# Designing a minibinder for the thioesterase THEM4

The target is the acyl-coenzyme A thioesterase THEM4 from the Terrabacteria group, or possibly one domain of it.

Target sequence: MRDASRCFVCGRDNPIGLKLRFAPEGEGVRAEFTPGDLHVGYEGLVHGGILAALIDDALANIWFTKGMEAVTAKIEVRFRKEVRPGQRLIVTAMPTGSKGGMATARAEVARADGVVVAEGTGLLAVKNDQSGG

The binder is a 93-residue miniprotein.

Starting sequence: DFTEAEVDRAADAGPRAMMRMLRRLAAAAEATSDPRLRERYYNLILRAGPSVVQKGEPQFVSFDDGGLRYWNGFDSIEDADEFSRLMTFVISQ

Structure prediction before any mutation:
Amino acid sequence: MRDASRCFVCGRDNPIGLKLRFAPEGEGVRAEFTPGDLHVGYEGLVHGGILAALIDDALANIWFTKGMEAVTAKIEVRFRKEVRPGQRLIVTAMPTGSKGGMATARAEVARADGVVVAEGTGLLAVKNDQSGG
Amino acid sequence: DFTEAEVDRAADAGPRAMMRMLRRLAAAAEATSDPRLRERYYNLILRAGPSVVQKGEPQFVSFDDGGLRYWNGFDSIEDADEFSRLMTFVISQ
């Protein structure tokens, strides 16, 4: 298992890390994150790159929380709504299909009121997964 | 007809050679009415995918209106998009 202790998103040992804790939820994962003033980009809005990082890490954590490694072949992120510091976000991801060591998945970032602010899809190669073959 | 060795050689030769092989396999899968042969072609397609991605080829990030795309293991956006569509389709079958 690769060492992720200093991952920007979920690493506990990264001094500037976001410290998300992904937990299993159904076949996928869930975490919460409340951005602060140091996560802004333009005009006091949370930087889109932060949202993209949340989605990327959520997709990988579908397998990481199961003790597996996944390598991203592609992610696609769509930004829907602006986010301000202090707004609690719910980050979720779930697999959407798998076959022969390749997998698809989707992720969302939503505010606590249920409004989706960003969404993403991923295509990943999963290591040590021989179950589809 | 196709063999695992032919697919492995194409993947080892690089992403362009791999994409040429995948196009041939996809066309063969579409052309056959035999579901067992189609599934064999899908399995050969899936065999190539992880080795190219996991070899750590150049990464690419593309920004377009309303979003961001990130690709790994390809020399061009066009091939990466085609690969992604093909894999997503085969996974859904």
């Amino acid at each position: 298992m690769r060492d992720a202790s200093r991952c920007f998103v979920c690493g506990r040992d990264n001094p500037i890390g976001l410290k998300l804790r992904f937990a299993p939820e159904g076949e996928g994962v869930r975490a919460e994150f409340t951005p602060g003033d140091l996560h802004v980009g333009y005009e006091g809005l949370v930087h889109g790159g932060i949202l993209a990082a949340l989605i990327d890490d959520a997709l990988a954590n579908i397998w990481f929380t199961k003790g597996m490694e996944a390598v991203t072949a592609k992610i696609e992120v769509r930004f829907r709504k602006e986010v301000r510091p202090g707004q609690r976000l719910i980050v979720t991801a779930m697999p959407t299909g798998s076959k022969g060591g390749m997998a698809t998945a989707r992720a969302e970032v939503a505010r606590a009121d249920g409004v989706v602010v960003a969404e993403g899809t991923g295509l990943l190669a999963v290591k040590n997964d021989q179950s589809g073959g | 007809d196709f063999t695992e060795a032919e697919v492995d050689r194409a993947a080892d030769a690089g992403p362009r050679a791999m994409m040429r092989m995948l196009r041939r396999l996809a066309a063969a899968a579409e052309a056959t009415s035999d579901p067992r042969l189609r599934e064999r072609y899908y399995n050969l397609i899936l065999r190539a995918g992880p080795s190219v991605v996991q070899k750590g080829e150049p990464q690419f990030v593309s920004f377009d209106d309303g979003g961001l795309r990130y690709w790994n293991g390809f020399d061009s956006i066009e091939d990466a998009d085609e690969f992604s569509r093909l894999m997503t389709f085969v996974i859904s079958q």

The site lies mainly on the target's strands, including Val71 to Phe79 and Leu123 to Lys127, and takes in the turn around Gly100 and Gly101. At the start, the binder's second strand pairs with the target's Ala73 to Val77, while its third and fourth helices lie against the neighbouring surface.

All structures and binding changes here come from a computational model, and none is measured. Each design makes one or more swaps in the running best, which is initially the starting binder.

## The helices and their surroundings

Design 1. Is the S84R variant, altered in the fourth helix, predicted to be a tighter or a looser binder?

Result: Looser. Ser84 only grazes the target's Lys74 and Leu123, and with Arg84 the model cannot place the binder reliably. A long, positive side chain may be unwelcome beside that lysine.

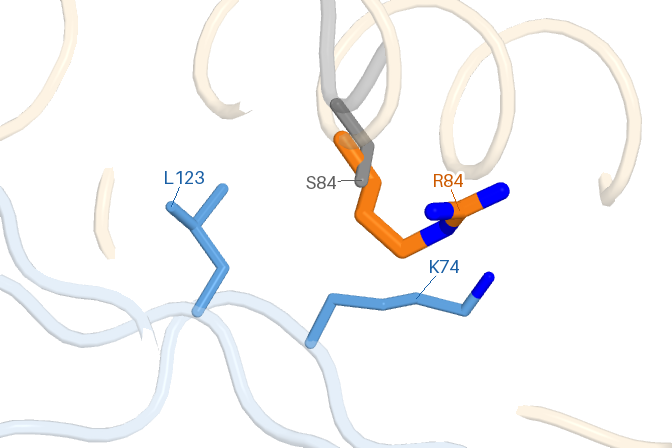
S84R near the target's Lys74 and Leu123, with the old side chain gray, the new one orange and target residues blue. The close-ups each come from a single predicted structure, whose polar contacts are dashed; a bond that most other predictions lack is treated as absent in the text.

Design 2. Do Y42R and P50Q in the third helix, with Q59R in the first strand, cost any predicted binding?

Result: No, predicted binding improves, and this becomes the running best. Pro50 packs against the target's Met102. Gln50 keeps that contact, adds Gly101 and hydrogen-bonds to the backbone of Gly101 and Val126, as proline's ring cannot. Neither new arginine makes a lasting contact. Elsewhere, binder Arg69 gains a salt bridge to target Glu76, and binder Ser84 a hydrogen bond to Lys74. Gln50 is a plausible contributor, but the swaps are not separated.

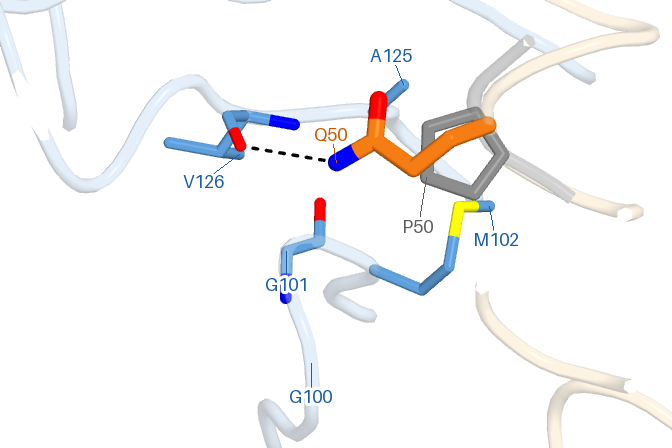
P50Q with the target's Gly101, Met102 and Val126.

Design 3. Are Q50H, the loop swap D64E and the fourth-helix swap I91Q likely to harm binding?

Result: Yes, they are likely harmful. His50 keeps the hydrogen bond to target Val126 but loses the one to Gly101. Asp64's salt bridge to target Arg78 goes, and Glu64 sits near the like-charged Glu76. Gln91 trades isoleucine's packing on target Gly97, Ser98, Met102 and Ala103 for a backbone hydrogen bond to Ser98 and contact with Thr104. Any of these could explain the drop.

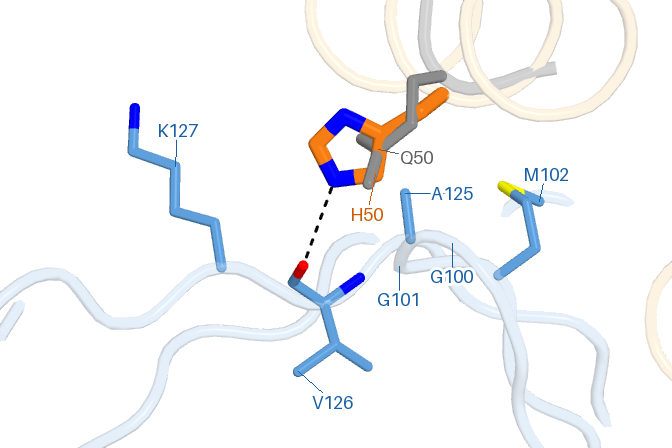
Q50H with the target's Gly101, Met102, Ala125 and Val126.

Design 4. Is Q93M, at the binder's C-terminus, expected to keep, gain or lose binding?

Result: It is likely to keep it, and the running best stands. Glutamine and methionine both just brush the target's Lys99, so a greasier side chain seems to have little to bury against.

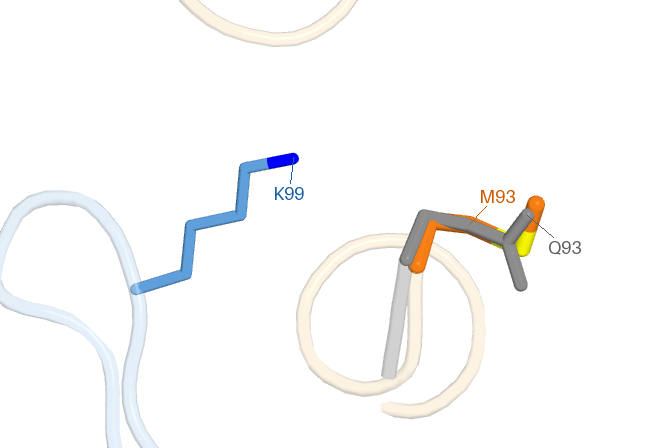
Q93M near the target's Lys99.

Design 5. Does E39D, in the third helix, strengthen or weaken the modelled complex?

Result: Neither, and Glu39 stays. Its salt bridge to the target's Lys99 disappears with the shorter aspartate, suggesting that this ion pair contributes little.

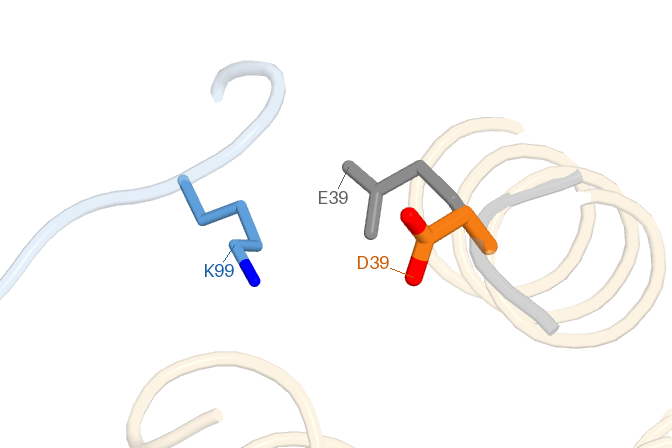
E39D near the target's Lys99.

## Along the target's sheet

Design 6. Relative to the running best, is the loop variant D64W predicted to be tighter or looser?

Result: Neither; predicted affinity is about equal, and Asp64 stays. Tryptophan gives up the salt bridge to the target's Arg78 and lies against Glu76. The new packing may offset the lost charge pair, or neither may matter much.

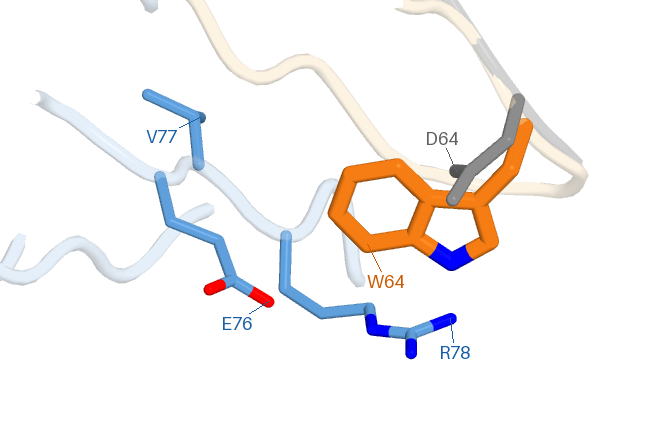
D64W with the target's Glu76, Val77 and Arg78.

Design 7. Do G49T in the third helix and S84W cost any predicted binding?

Result: Yes, a great deal. Gly49 lightly touches the target's Met102 and Ser84 hydrogen-bonds to Lys74, but with both replaced no dependable complex emerges. Both swaps add bulk near the target, so crowding at either position is possible.

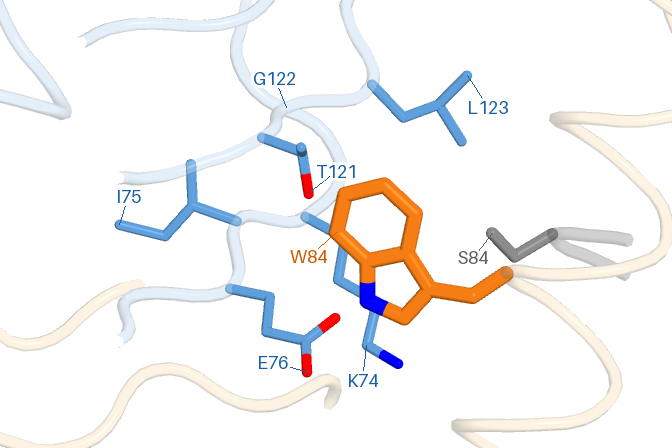
S84W with the target's Lys74, Glu76 and Leu123.

Design 8. Are L68F and Y70F in the second strand, with T88Q in the fourth helix, likely to harm binding?

Result: No, they are likely neutral and are not kept. Phe68 extends leucine's packing on target Val77 to Ala52, Ile75 and Phe79. Phe70 makes the same contacts as tyrosine with target Thr72 and Ile75, and residue 88 still only grazes Thr104. Elsewhere, the binder's Ser84 loses its hydrogen bond to Lys74. Extra hydrophobic contact brings no net predicted gain here.

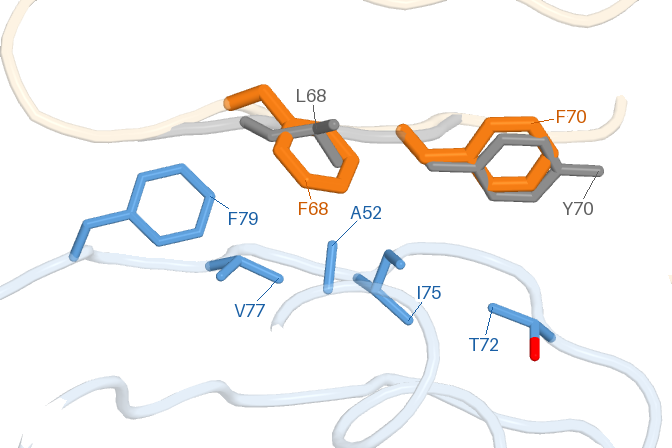
L68F and Y70F with the target's Ala52, Thr72, Ile75, Val77 and Phe79.

Design 9. Is Q54M, in the third helix, expected to keep, gain or lose binding?

Result: It is likely to gain, and becomes the running best. Gln54 hardly reaches the target's Val71 and Ala125, whereas Met54 packs on both and on Val126 and Lys127. A flexible, nonpolar side chain probably suits this largely hydrophobic patch. The gain comes despite the binder losing hydrogen bonds from Gln50 to target Gly101 and from Gly66 to target Phe79.

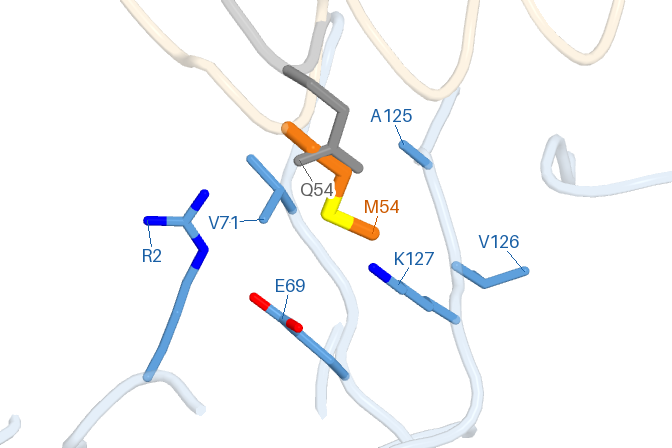
Q54M with the target's Val71, Ala125, Val126 and Lys127.

Design 10. Does F83L, in the fourth helix, strengthen or weaken the modelled complex?

Result: It weakens it. Phe83 rests on the target's Leu123, while Leu83 holds no steady contact in this design. The larger ring probably fills the space between helix and sheet better.

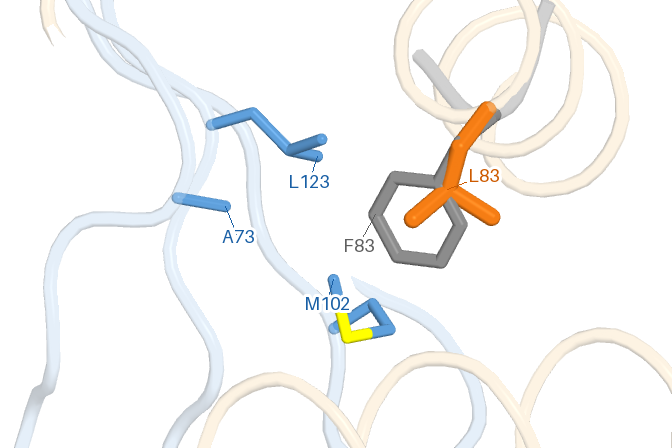
F83L with the target's Ala73, Met102 and Leu123.

## The first strand and the fourth helix

Design 11. With F60Y in the first strand and P58F in the preceding loop, is the binder predicted to be tighter or looser?

Result: Tighter, and this is the new running best. Neither old residue holds a contact. Phe58 only skims the target's Thr72 and Ala73, but Tyr60 pairs backbone to backbone with Ala73 and Ile75 and packs on Lys74. Binder Val61 and Ser62 also engage target Ile75, while binder Leu68 loses its backbone bond to Val77. The first strand thus takes over pairing from the second. Removing proline's constraint may allow this, though neither swap is tested alone.

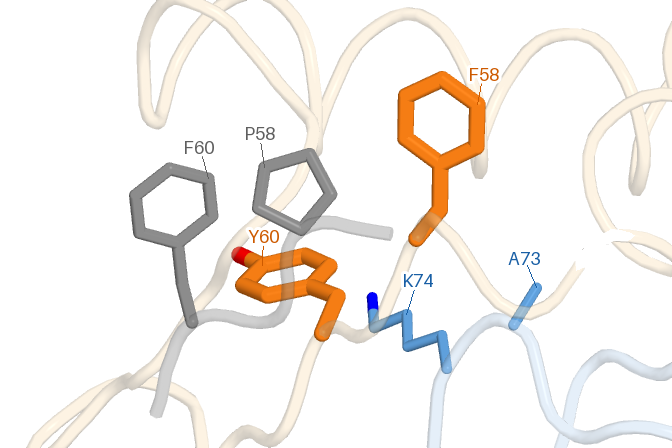
F60Y and P58F by the target's Ala73 and Lys74, with the old binder laid onto the new pose.

Design 12. Do Q50H and I91W cost any predicted binding?

Result: Yes, the predicted loss is large. Gln50 hydrogen-bonds to the target's Val126, and Ile91 nestles against Gly97, Ser98, Met102 and Ala103. After the swaps, the model settles on no trustworthy arrangement. Tryptophan may be too large for that spot, but His50 also appears in design 3 and could share the blame.

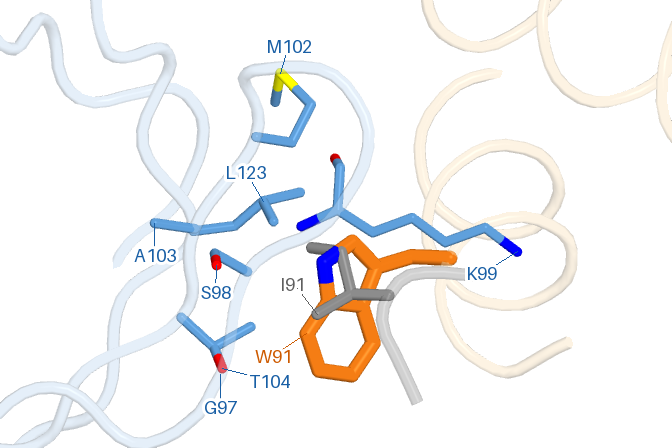
I91W with the target's Gly97, Ser98, Met102 and Ala103.

Design 13. Are F63I, in the first strand, and S84D likely to harm binding?

Result: No, they are likely beneficial, and both enter the running best. Ile63 keeps phenylalanine's packing on target Val77 and Phe79 but loses Ala52. Where Ser84 now only grazes target Lys74, Asp84 packs against it and forms a salt bridge. That pairing fits arginine's poor showing in design 1, although strand-friendly isoleucine may also help.

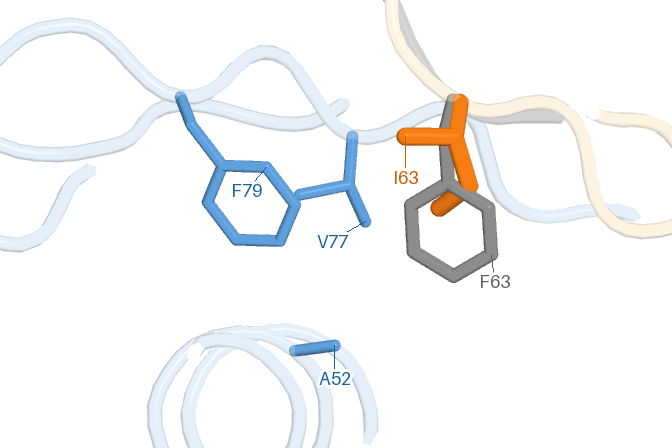
F63I with the target's Ala52, Val77 and Phe79.

## The helices over the target's sheet

Design 14. With G49A, N72S in the second strand and F89Y in the fourth helix, is the binder expected to keep, gain or lose binding?

Result: It is likely to lose a great deal. Ala49 presses on the target's Met102, which glycine only brushes, and binder Ile63 loses its packing on Val77. Residues 72 and 89 have no lasting target contact before or after. The added methyl might disturb the helix's seating, but the contacts do not settle the cause.

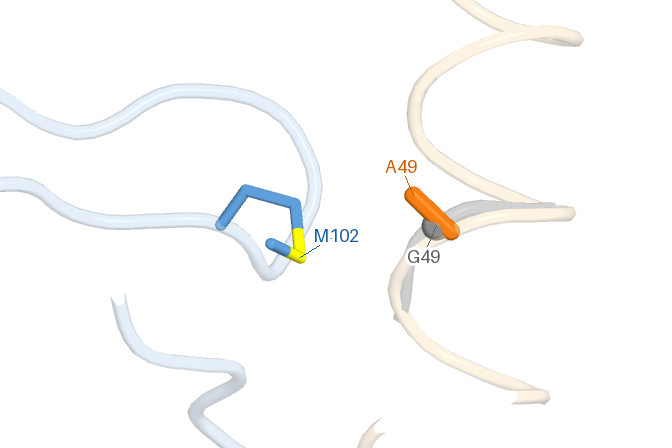
G49A beside the target's Met102.

Design 15. Do the loop swap D65N and I91Y strengthen or weaken the modelled complex?

Result: They weaken it greatly. Asn65 loses aspartate's salt bridge to target Arg78 and its backbone hydrogen bond to Glu76. Tyr91 hydrogen-bonds to target Gly97, Ser98 and Thor104's neighbouring strand position, but gives up packing on Gly97 and Ala103. The lost charge, a poorer fit at position 91, or both may outweigh the new bonds.

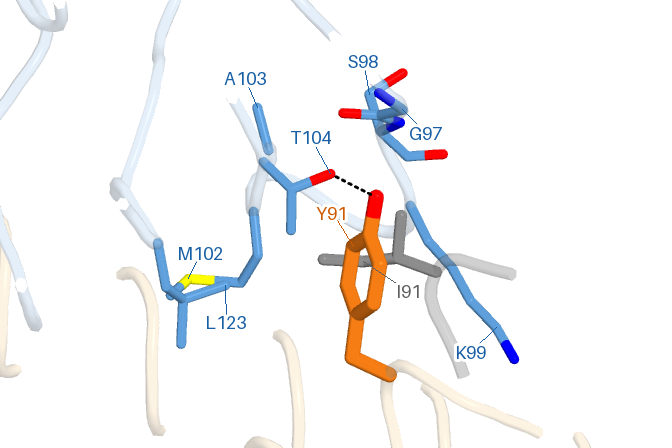
I91Y with the target's Gly97, Ser98, Met102 and Thr104.

Design 16. With G49A and K55Q in the third helix and W71Y in the second strand, is the binder predicted to be tighter or looser?

Result: Much looser. Residues 55 and 71 stay clear of steady target contact. Again Ala49 packs on the target's Met102, and binder Ile63 comes off Val77. The repeat points toward a need for glycine at 49, though that swap is never isolated.

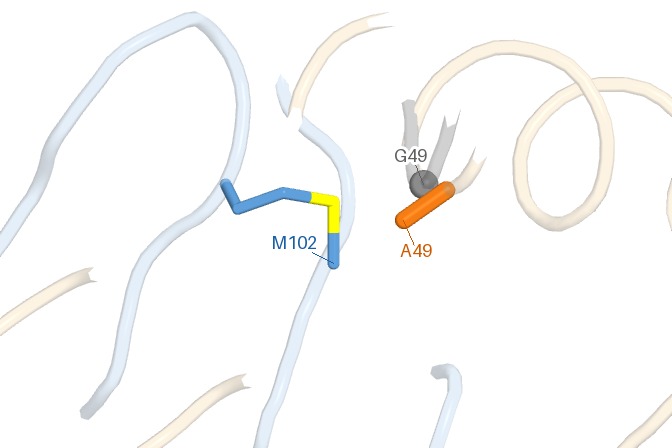
G49A with the target's Met102.

Design 17. Do V53A and M54R in the third helix, with the loop swap F58Y, cost any predicted binding?

Result: Yes, much is lost. Ala53 retains target Ala73 but drops valine's contacts with Val71 and Ala125. Arg54 abandons most of methionine's packing and puts a positive charge beside target Lys127. Tyr58 loses even phenylalanine's light touch. The binder shifts, and Tyr60's strand pairing breaks. Lost hydrophobic packing and repulsion are both plausible causes.

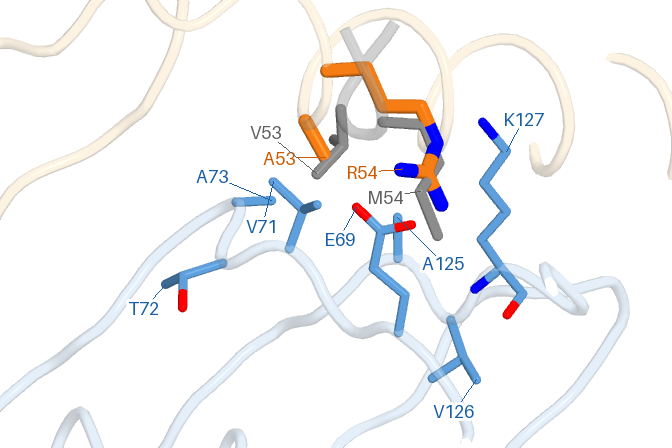
M54R and V53A with the target's Val71, Ala73, Ala125 and Lys127.

Design 18. Are N43A, in the third helix, and F83L likely to harm binding?

Result: Yes, they are likely very harmful. Ala43 loses asparagine's faint contact with target Lys99. Leu83 does reach Leu123 this time, but the binder shifts: Tyr60 releases target Ala73 and Lys74, and Leu68 pairs with Val77 again. Together with design 10, this suggests that Phe83 helps seat the binder, although N43A may add to the loss.

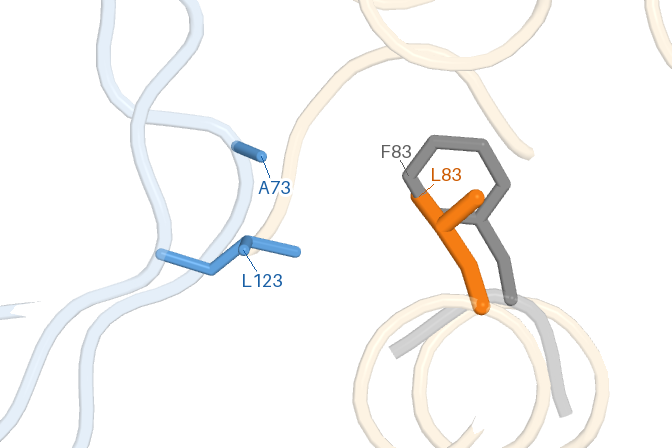
F83L with the target's Ala73 and Leu123.

Design 19. Is F89Y alone expected to keep, gain or lose binding?

Result: It is likely to keep it, and the running best stands. Neither ring makes steady contact with the target. The large predicted loss in design 14 therefore probably comes from G49A, N72S or both.

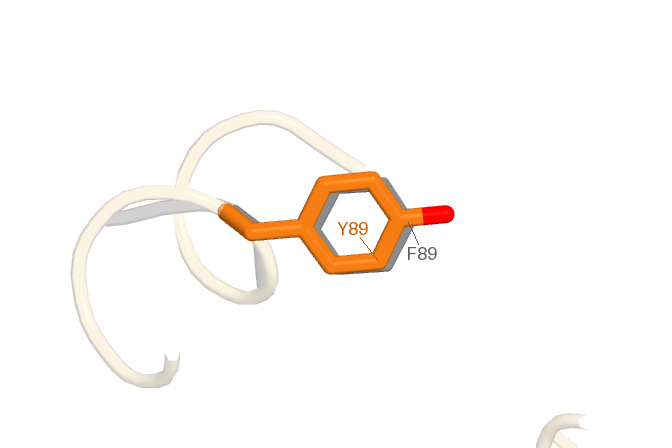
F89Y, with no target residue close enough to be drawn.

## What the target wants from a binder

The overall best is design 13, carrying Y42R, P50Q, Q54M, P58F, Q59R, F60Y, F63I and S84D. It is predicted to bind far better than the start, with a confidently modelled interface.

Final sequence: DFTEAEVDRAADAGPRAMMRMLRRLAAAAEATSDPRLRERYRNLILRAGQSVVMKGEFRYVSIDDGGLRYWNGFDSIEDADEFDRLMTFVISQ

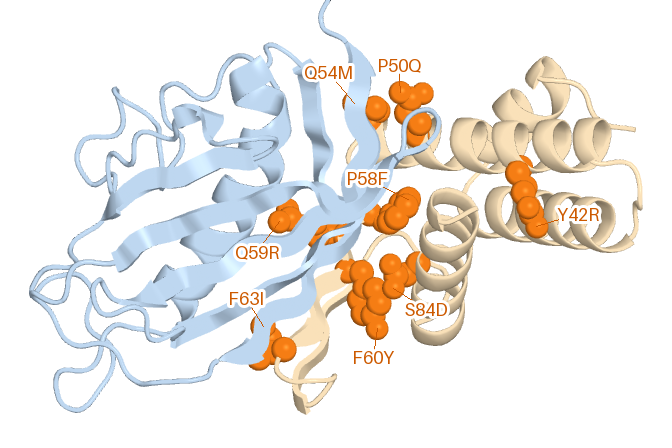
The final complex, with the target pale blue, the binder pale orange and side chains that differ from the start as orange spheres.

The predictions favor a binder strand, Tyr60 to Asp64, paired with the target's Ala73 to Val77, with nonpolar Val61 and Ile63 covering Ile75, Val77 and Phe79. They also favor hydrophobic helix faces. Binder Val53 and Met54 cover the target patch around Val71 and Ala125, Phe83 and Met87 rest on Leu123, and compact Ile91 fits beside Gly97 and Ala103. Met54 and Phe83 have the clearest support, from single swaps.

Around this core, the favored design places Gln50 at the backbone of target Val126, and pairs Asp84 with target Lys74, Asp65 with Arg78, and Arg59 with Asp56. Binder positions 39, 89 and 93 tolerate the swaps tried.

The predictions disfavor arginine at binder position 84 and leucine at 83. On evidence from combined swaps only, they also disfavor anything larger than glycine at 49, histidine at 50, polar or aromatic replacements for Ile91, tryptophan at 84, and a positive charge at 54 beside the target's Lys127.